# Substitutions in an antibody Fv against 3-hydroxybutyryl-CoA dehydrogenase

Target, from a gammaproteobacterial 3-hydroxybutyryl-CoA dehydrogenase: MYFLTSPLNAADLEKCAGIEYTADTMMTFHQMGSDVEKAKDTYAKLFKEKSEIFNKIVDEAKNSPVYADEKEAENAIENFKSKWKKYCLEHNID

Starting Fv: VH: QVQLVQSGAEVKKPGASVKVSCKAFGYTFIKYYIHWVRQAPGQGLEWVGWILPFFDITNYAQKFQGRVTMTRDTSISTAYMELSRLRSDDTAVYYCARLPNLKLGDIIWGQGTMVTVSS VL: DIQMTQSPSSVSASVGDRVTIACRASESGDKVLNWYQQRPGKAPQLLIYARSNLQSGVPSRFSGSGSGTDFTLTINSLQPEDFATYYCQQEGNFRWTFGGGTKLEIK

Modelled complex:
């Protein structure tokens, strides 16, 4: 694993890192009680080319249970993140 | 150890600009939002905005829209906040903070940067 | 942006007292309402997240409640270390707003 101090762009990062971070972020906001549907407006420019998968991530996060227990919420986030990273790798999306 | 180290104090005249830096140590810089919060002397906290370094996406408080620019240099794990057309009421300590998503007890604050705007 | 009104602006109380601090949002936002404690000369520290969840390491004498536009922070059995300024903070549409703060002074 790198301890990266080098210049970063999408090409320098792990494959599917963008999808992984998106899933992490959307589920995290959902577990905190934010309306993740509004993320489509805030992040639309970023995901213009990948709007379909971004919208699916948002929709699935929005429809997931919200957990009051911190450990259960953390598990939900980790599972969601891992699921979408796996999906991205299996379908060669990036 | 995880920390955020900010640039030193600045004294500016009205109408000038200031650029404050926030260098991250001990964690993966691009993974976390960097928030900027200011506090005028004897006053409350005021959110300025955030940047997500991985995507270079920013979001600014309405009050600062048009005057603030947040950037980052991922090669040196550093975030920047630039505030233009300074006024005396911009005098404040400016903090950067890395806020984790759910693990909010892992909030890391920079030490603060005093910006003084005087004629 | 959502405006947050915090009351009172200051309160003076004795050790052992129960103190309640109110925070009102200008409109119903997302559910993410947080409370922070700030000691003089220090950065703020999170006490309560998502309205009523106690941050790890925060004593159980702190509690948060409320819904819609009205929220409260309650400190039961005030201790000397609770002398600080308290801020509510709300997230809406990924944007943050802090309340004006409540300075708690120990008599």
């Amino acid at each position: 694993m790198y301890f990266l101090t080098s210049p970063l762009n999408a090409a320098d990062l792990e494959k599917c890192a963008g999808i992984e971070y998106t899933a992490d972020t959307m589920m995290t906001f959902h577990q905190m009680g934010s309306d993740v549907e509004k993320a489509k407006d805030t992040y639309a420019k970023l995901f213009k080319e990948k709007s379909e998968i971004f919208n699916k991530i948002v929709d699935e996060a929005k429809n997931s249970p919200v957990y009051a227990d911190e450990k259960e919420a953390e598990n939900a986030i980790e599972n969601f993140k891992s699921k979408w990273k796996k999906y991205c790798l299996e379908h060669n999306i990036d | 150890q995880v920390q955020l180290v900010q640039s030193g104090a600045e004294v500016k005249k009205p109408g000038a600009s200031v650029k404050v830096s926030c260098k991250a140590f001990g964690y993966t810089f691009i993974k976390y939002y960097i928030h900027w919060v200011r506090q005028a002397p004897g006053q409350g906290l005021e959110w300025v905005g955030w940047i997500l370094p991985f995507f270079d996406i920013t979001n600014y408080a309405q009050k600062f829209q048009g005057r603030v620019t947040m950037t980052r240099d991922t090669s040196i794990s550093t975030a920047y906040m630039e505030l233009s057309r300074l006024r005396s009421d911009d005098t404040a300590v400016y903090y950067c903070a890395r806020l984790p998503n759910l693990k909010l007890g892992d909030i890391i604050w920079g030490q603060g940067t005093m910006v003084t705007v005087s004629s | 942006d959502i405006q947050m009104t915090q009351s009172p602006s200051s309160v003076s109380a004795s050790v052992g007292d129960r103190v309640t601090i109110a925070c009102r949002a200008s409109e119903s936002g997302d559910k993410v309402l947080n409370w922070y404690q700030q000691r003089p000369g220090k950065a703020p520290q999170l006490l309560i997240y998502a309205r009523s969840n106690l941050q790890s390491g925060v004593p159980s004498r702190f509690s948060g409640s409320g819904s819609g536009t009205d929220f409260t922070l309650t400190i039961n059995s005030l201790q000397p270390e609770d002398f600080a300024t308290y801020y509510c903070q709300q997230e809406g549409n990924f944007r943050w707003t802090f309340g004006g703060g409540t300075k708690l002074e120990i008599k």

All structures and binding effects were computed, not measured. Numbering runs sequentially along each chain, without an antibody scheme.

The site was mostly helical. The heavy-chain loops covered target Tyr21, Phe29, Met32, Tyr43, Leu46 and Phe47, a largely hydrophobic surface. The light-chain loops met the target's Gly33–Asp35 loop and the helix after it. Each step modified the template, meaning the best design up to that point.

## Step 1: light-chain p.Phe94Tyr

Light-chain p.Phe94Tyr was predicted to underperform the template. The CDR-L3 phenylalanine had rested against target Phe29, Lys38 and Ala39. The variant could not be placed reliably, but its added hydroxyl may have been costly to bury.

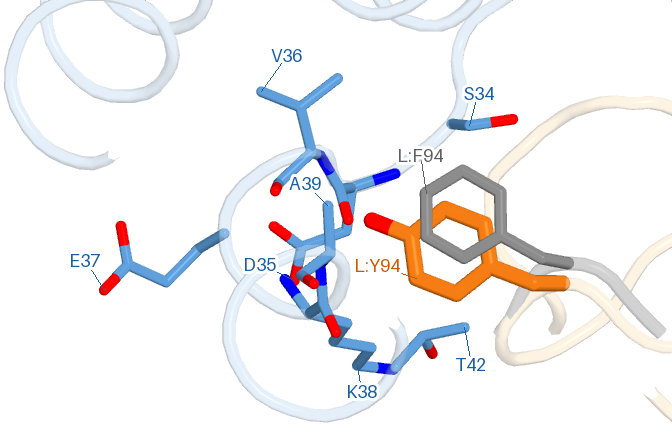
Light-chain p.Phe94Tyr, with the old side chain gray, the new one orange, and target residues, including Lys38 and Ala39, blue. The close-ups each come from a single predicted structure, whose polar contacts are dashed; only those that persist from model to model count as bonds in the text.

## Step 2: light-chain p.Lys31Thr

The modelled complex bearing light-chain p.Lys31Thr was likely looser than the template's. The CDR-L1 lysine had lain against target Gly33. No dependable pose emerged; threonine perhaps lacked the necessary reach or charge.

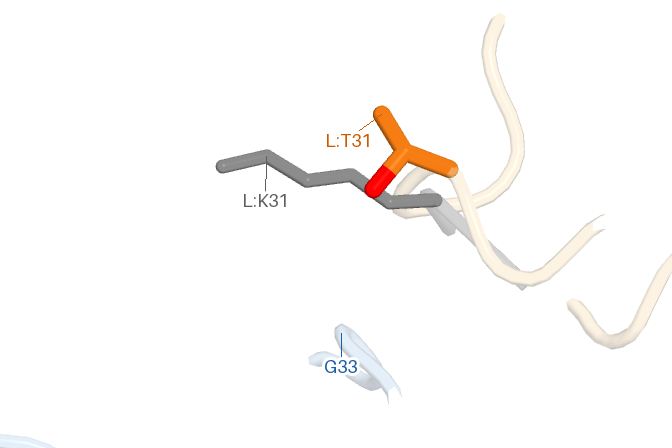
Light-chain p.Lys31Thr beside target Gly33.

## Step 3: heavy-chain p.Ile57Trp, p.Leu102Val and p.Leu104Trp

Where heavy-chain p.Ile57Trp, p.Leu102Val and p.Leu104Trp were made, predicted affinity slipped. The isoleucine had contacted target Tyr43 and Leu46, and both leucines target Met32. Two tryptophans may have crowded the interface, but the pose was uncertain and no substitution could be blamed individually.

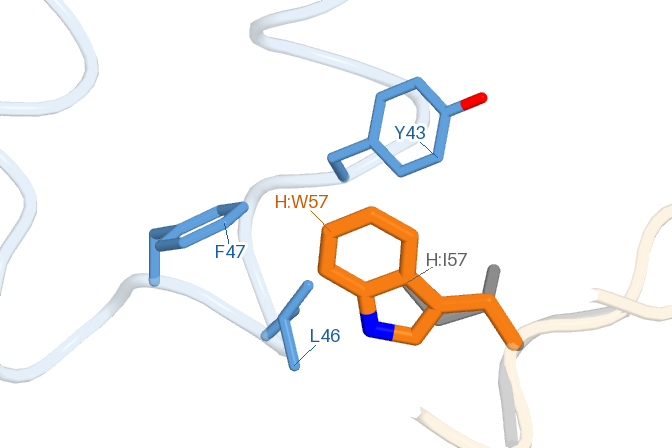
Heavy-chain p.Ile57Trp with target Tyr43, Leu46 and Phe47.

## Step 4: heavy-chain p.Ile57Ser

Heavy-chain p.Ile57Ser produced looser predicted binding than the template. Small, polar serine presumably could not replace the hydrophobic contact of this CDR-H2 residue with target Tyr43 and Leu46, although the variant's placement was unresolved.

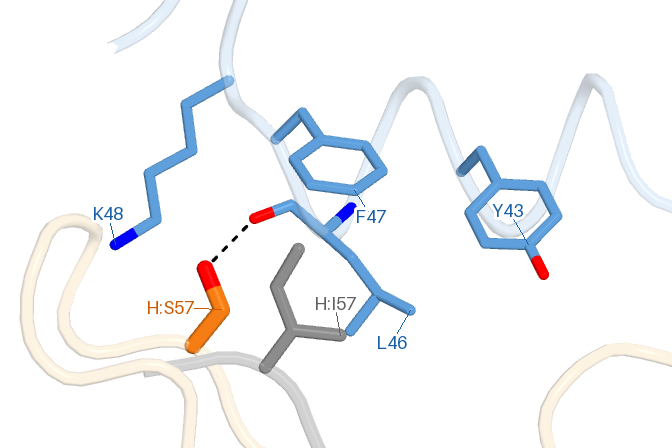
Heavy-chain p.Ile57Ser near target Tyr43 and Leu46.

## Step 5: light-chain p.Lys31Gly

Under light-chain p.Lys31Gly, interaction with the target was predicted to be disfavoured. Glycine removed the side chain that had met target Gly33, and no trustworthy pose resulted. Together with threonine, this suggested that lysine's length or charge mattered.

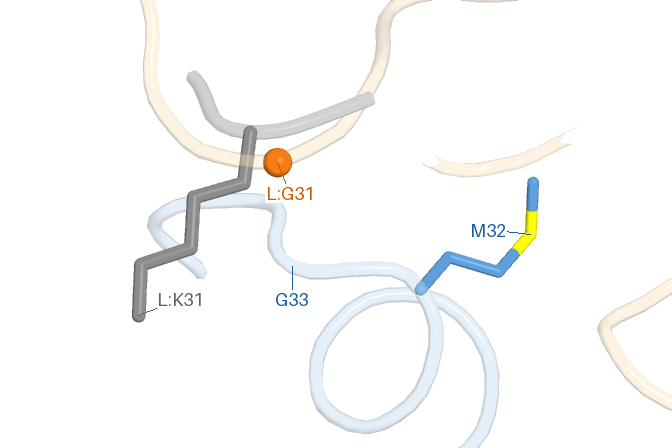
Light-chain p.Lys31Gly with target Met32 and Gly33.

## Step 6: heavy-chain p.Ile30Val and p.Leu102Ile, light-chain p.Phe94Tyr

With heavy-chain p.Ile30Val and p.Leu102Ile plus light-chain p.Phe94Tyr, affinity was estimated to be lower than the template's. Heavy-chain Ile30 had grazed target Tyr21, and heavy-chain Leu102 had contacted target Met32; the new contacts were uncertain. The tyrosine, already unfavourable alone, may have been enough to explain the result.

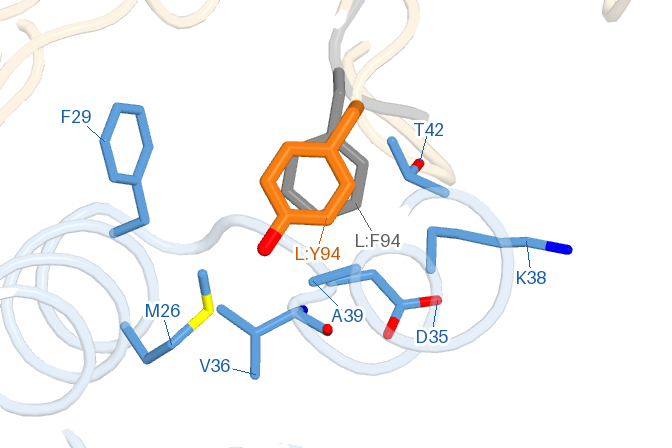
Light-chain p.Phe94Tyr among target Phe29, Lys38 and Ala39.

## Step 7: heavy-chain p.Asp106Phe, light-chain p.Asp30Thr and p.Asn53Arg

Heavy-chain p.Asp106Phe with light-chain p.Asp30Thr and p.Asn53Arg was predicted to outperform the template. Light-chain Thr30 gave up the aspartate's contact with target Ser34 and its hydrogen bond to the target Asp35 backbone. Light-chain Arg53 newly brushed target Ala68, while heavy-chain position 106 had no lasting contact in either form.

These contacts did not explain the gain, though shedding negative charge may have suited an acidic target. All three substitutions were carried forward.

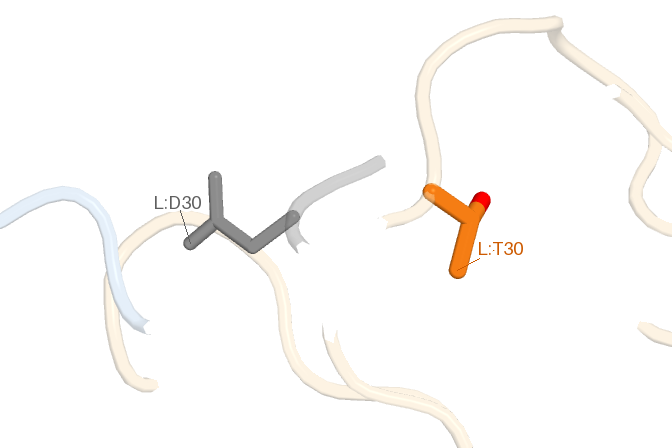
Light-chain p.Asp30Thr, with no target residue close enough to draw.

## Step 8: heavy-chain p.Leu52Ile

The modelled complex bearing heavy-chain p.Leu52Ile was about as tight as the template's. Isoleucine kept this CDR-H2 position against target Tyr21 and also reached target Tyr43. However, the pose shifted and heavy-chain Lys31 lost its backbone hydrogen bond to target Tyr21, perhaps cancelling any benefit. Leucine stayed.

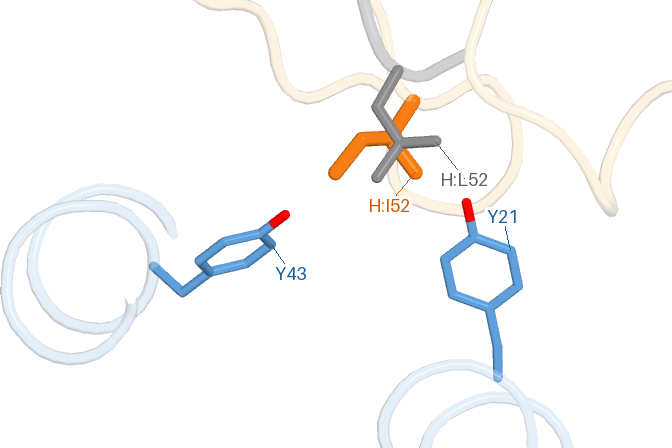
Heavy-chain p.Leu52Ile with target Tyr21 and Tyr43.

## Step 9: heavy-chain p.Asn101Tyr, light-chain p.Lys31Met and p.Arg53Asn

Where heavy-chain p.Asn101Tyr joined light-chain p.Lys31Met and p.Arg53Asn, predicted affinity fell sharply. In the template, heavy-chain Asn101 had no persistent contact, while the lysine and arginine only skimmed target Gly33 and Ala68, respectively. The variant lacked a reliable pose, and such light contacts did not explain the large loss.

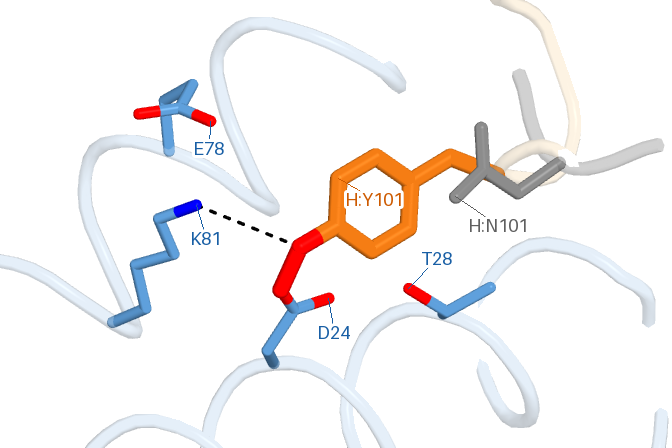
Heavy-chain p.Asn101Tyr with target Asp24, Thr28, Glu78 and Lys81.

## Step 10: heavy-chain p.Ile107Asp

Heavy-chain p.Ile107Asp produced tighter predicted binding than the template. Neither residue steadily touched the target. Elsewhere, heavy-chain Asn59 and Leu104 gained contacts with target Thr42 and Thr28, respectively, and heavy-chain Asn101 gained a hydrogen bond to target Asp24. The effect was probably indirect, through the shape of CDR-H3. Aspartate entered the template.

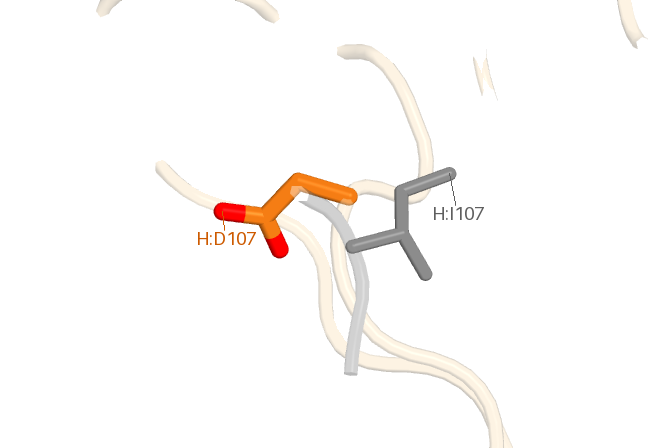
Heavy-chain p.Ile107Asp, with no target residue within drawing range.

## Step 11: heavy-chain p.Asp56Lys

Under heavy-chain p.Asp56Lys, interaction was predicted to be strongly disfavoured. The CDR-H2 aspartate had formed a salt bridge with target Lys45, whereas lysine merely grazed target Leu46. Light-chain Phe94 also lost contact with target Tyr43. Reversing the charge probably turned attraction into repulsion.

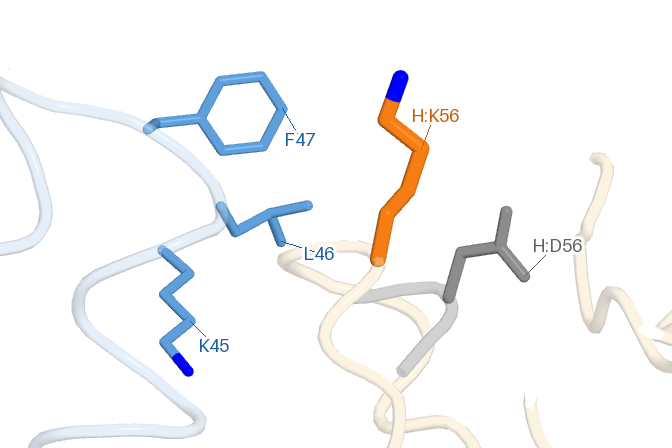
Heavy-chain p.Asp56Lys near target Lys45 and Leu46.

## Step 12: heavy-chain p.Pro100Glu

The heavy-chain p.Pro100Glu variant's affinity was estimated to be far higher than the template's. Neither residue held a steady target contact. Light-chain Val32 gained contact with target Ser34, and light-chain Arg53 hydrogen-bonded to the target Ala68 backbone, while heavy-chain contacts with target Thr42 and Asp24 lapsed.

Removing proline's backbone constraint may have let CDR-H3 settle differently, though the contacts hardly explained so large a gain. Glutamate was carried forward.

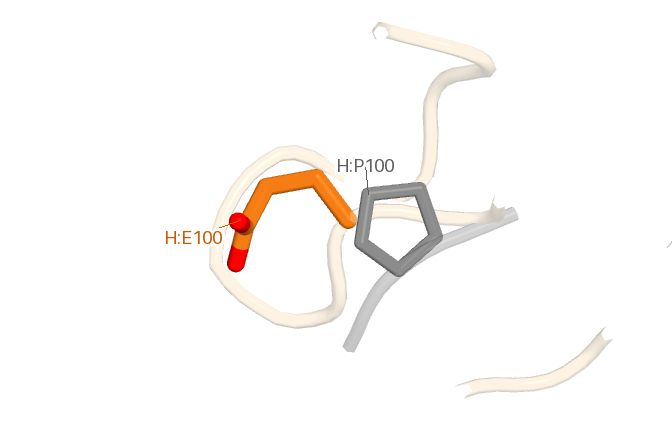
Heavy-chain p.Pro100Glu, with no target residue near enough to show.

## Step 13: heavy-chain p.Leu104Arg

Heavy-chain p.Leu104Arg was predicted to underperform the template by a wide margin. Like leucine, arginine met target Phe29 and Met32, but the pose moved. Despite some new contacts, heavy-chain Tyr33 lost its packing against target Thr25 and Phe29. A long, charged side chain probably fitted this hydrophobic patch poorly.

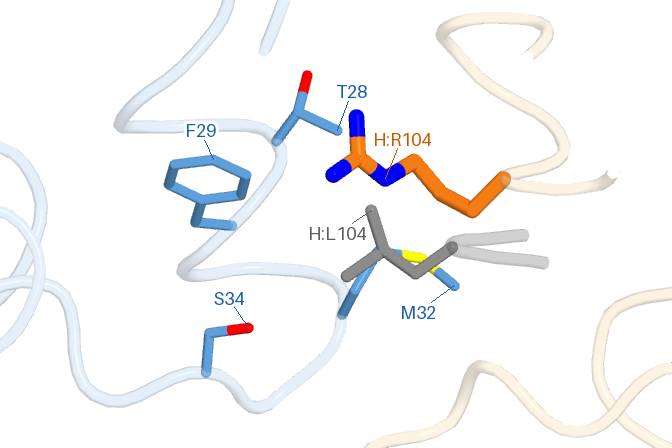
Heavy-chain p.Leu104Arg with target Thr28, Phe29 and Met32.

## Step 14: heavy-chain p.Lys31Trp

The modelled complex bearing heavy-chain p.Lys31Trp was likely looser than the template's. The CDR-H1 lysine had touched target Met1 and hydrogen-bonded through its backbone to target Tyr21. Tryptophan instead lay against target Ala17 and Tyr21. The binder shifted, and heavy-chain Phe55 and Ile57 left target Phe47, losses that apparently outweighed the new packing.

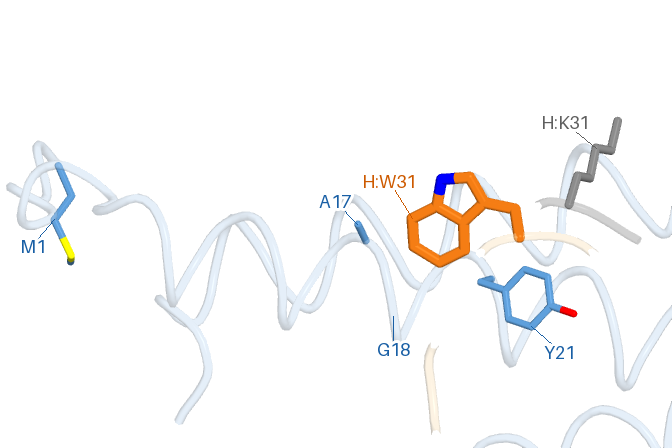
Heavy-chain p.Lys31Trp among target Met1, Ala17 and Tyr21.

## Step 15: heavy-chain p.Leu104Tyr

Where heavy-chain p.Leu104Tyr was made, predicted affinity dropped steeply. Tyrosine retained target Phe29 and Met32, but the pose changed. Although other contacts formed, heavy-chain Ile57 parted from target Phe47, light-chain Val32 from target Ser34, and light-chain Phe94 from target Tyr43. Extra bulk thus seemed disruptive even without charge.

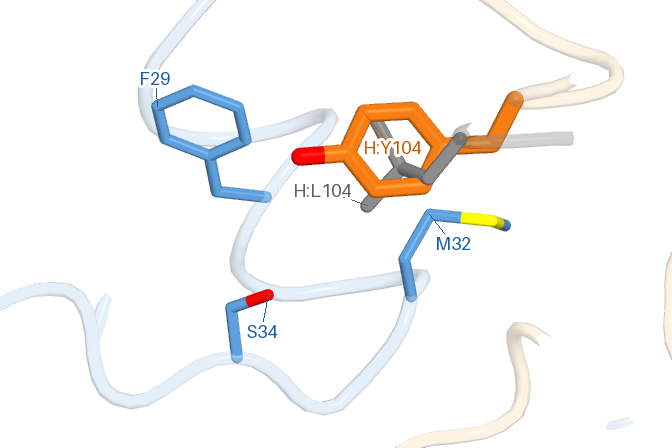
Heavy-chain p.Leu104Tyr beside target Phe29, Met32 and Ser34.

## Step 16: heavy-chain p.Ile30Phe and p.Phe54Leu, light-chain p.Arg53Ser

Heavy-chain p.Ile30Phe and p.Phe54Leu with light-chain p.Arg53Ser produced much looser predicted binding. Heavy-chain Phe54 had spanned target Leu8, Ala17, Gly18 and Tyr21; leucine kept only the last. Heavy-chain position 30 lost its faint touch on target Tyr21, and the serine only brushed target Glu70, with no hydrogen bond to target Ala68. The pose also shifted, and the loss could not be apportioned.

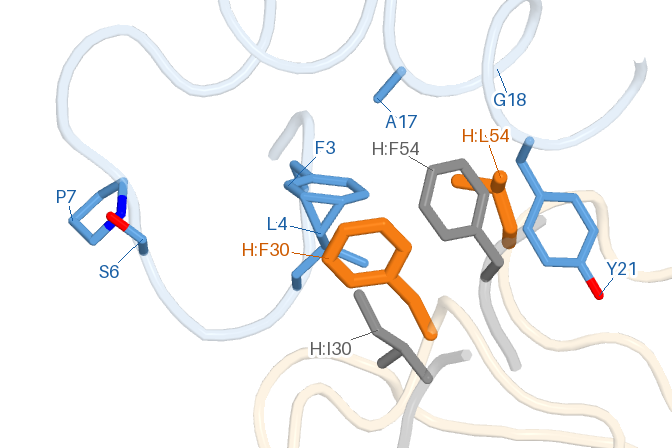
Heavy-chain p.Phe54Leu and p.Ile30Phe with target Ala17, Gly18 and Tyr21.

## Step 17: heavy-chain p.Leu104Gly

Under heavy-chain p.Leu104Gly, interaction was expected to be heavily disfavoured. Glycine lost target Phe29 and scarcely reached target Met32. The binder moved, gaining some contacts but shedding those also lost with tyrosine. Leucine's intermediate size and hydrophobicity therefore appeared to seat the wider interface.

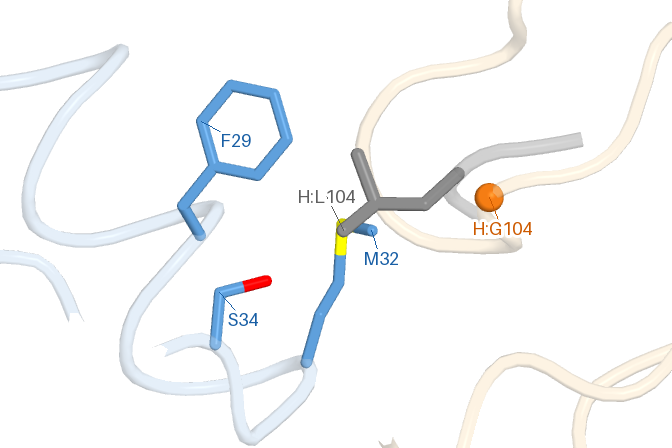
Heavy-chain p.Leu104Gly near target Phe29 and Met32.

## Step 18: light-chain p.Phe94Leu

The light-chain p.Phe94Leu variant's affinity was estimated to be close to the template's. Leucine lost target Lys38 but kept target Phe29, Ala39, Thr42 and Tyr43, while some heavy-chain contacts were exchanged. Set beside tyrosine, this suggested that a nonpolar side chain mattered more than a ring. Phenylalanine stayed.

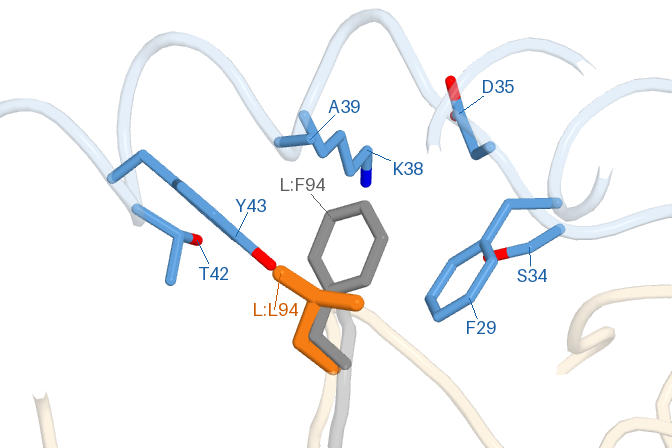
Light-chain p.Phe94Leu among target Phe29, Ala39, Thr42 and Tyr43.

## The best design and what the target favoured

Best design overall: VH: QVQLVQSGAEVKKPGASVKVSCKAFGYTFIKYYIHWVRQAPGQGLEWVGWILPFFDITNYAQKFQGRVTMTRDTSISTAYMELSRLRSDDTAVYYCARLENLKLGFDIWGQGTMVTVSS VL: DIQMTQSPSSVSASVGDRVTIACRASESGTKVLNWYQQRPGKAPQLLIYARSRLQSGVPSRFSGSGSGTDFTLTINSLQPEDFATYYCQQEGNFRWTFGGGTKLEIK

It carried heavy-chain p.Pro100Glu, p.Asp106Phe and p.Ile107Asp with light-chain p.Asp30Thr and p.Asn53Arg. Its interface was confidently modelled, and its predicted binding far surpassed that of the starting Fv.

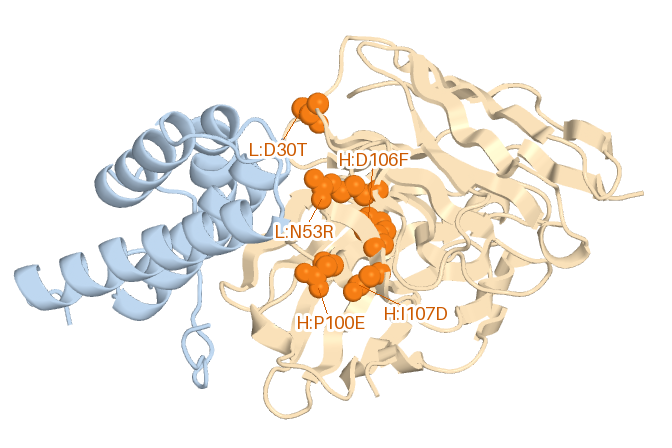
The whole final complex, with the target pale blue, the binder pale orange and the substituted side chains as orange spheres.

The predictions favoured a hydrophobic core: heavy-chain Phe54 and Phe55 around target Gly18 and Tyr21, heavy-chain Tyr33, Trp50 and Ile57 around target Tyr43, and a medium-sized aliphatic heavy-chain Leu104 on target Phe29 and Met32. Light-chain position 94 accepted phenylalanine or leucine, and heavy-chain position 52 leucine or isoleucine.

Around that core, they favoured an acidic heavy-chain position 56 and lysine at position 31 of both chains. Light-chain Arg53 bonded to the target backbone, though its contribution was never isolated. Acidic residues at heavy-chain positions 100 and 107 improved predicted binding without steady contacts of their own.

The changes to avoid, by these predictions, were enlarging or removing the heavy-chain Leu104 side chain, facing target Lys45 with a positive charge, making heavy-chain Ile57 small and polar, and adding a hydroxyl to light-chain Phe94.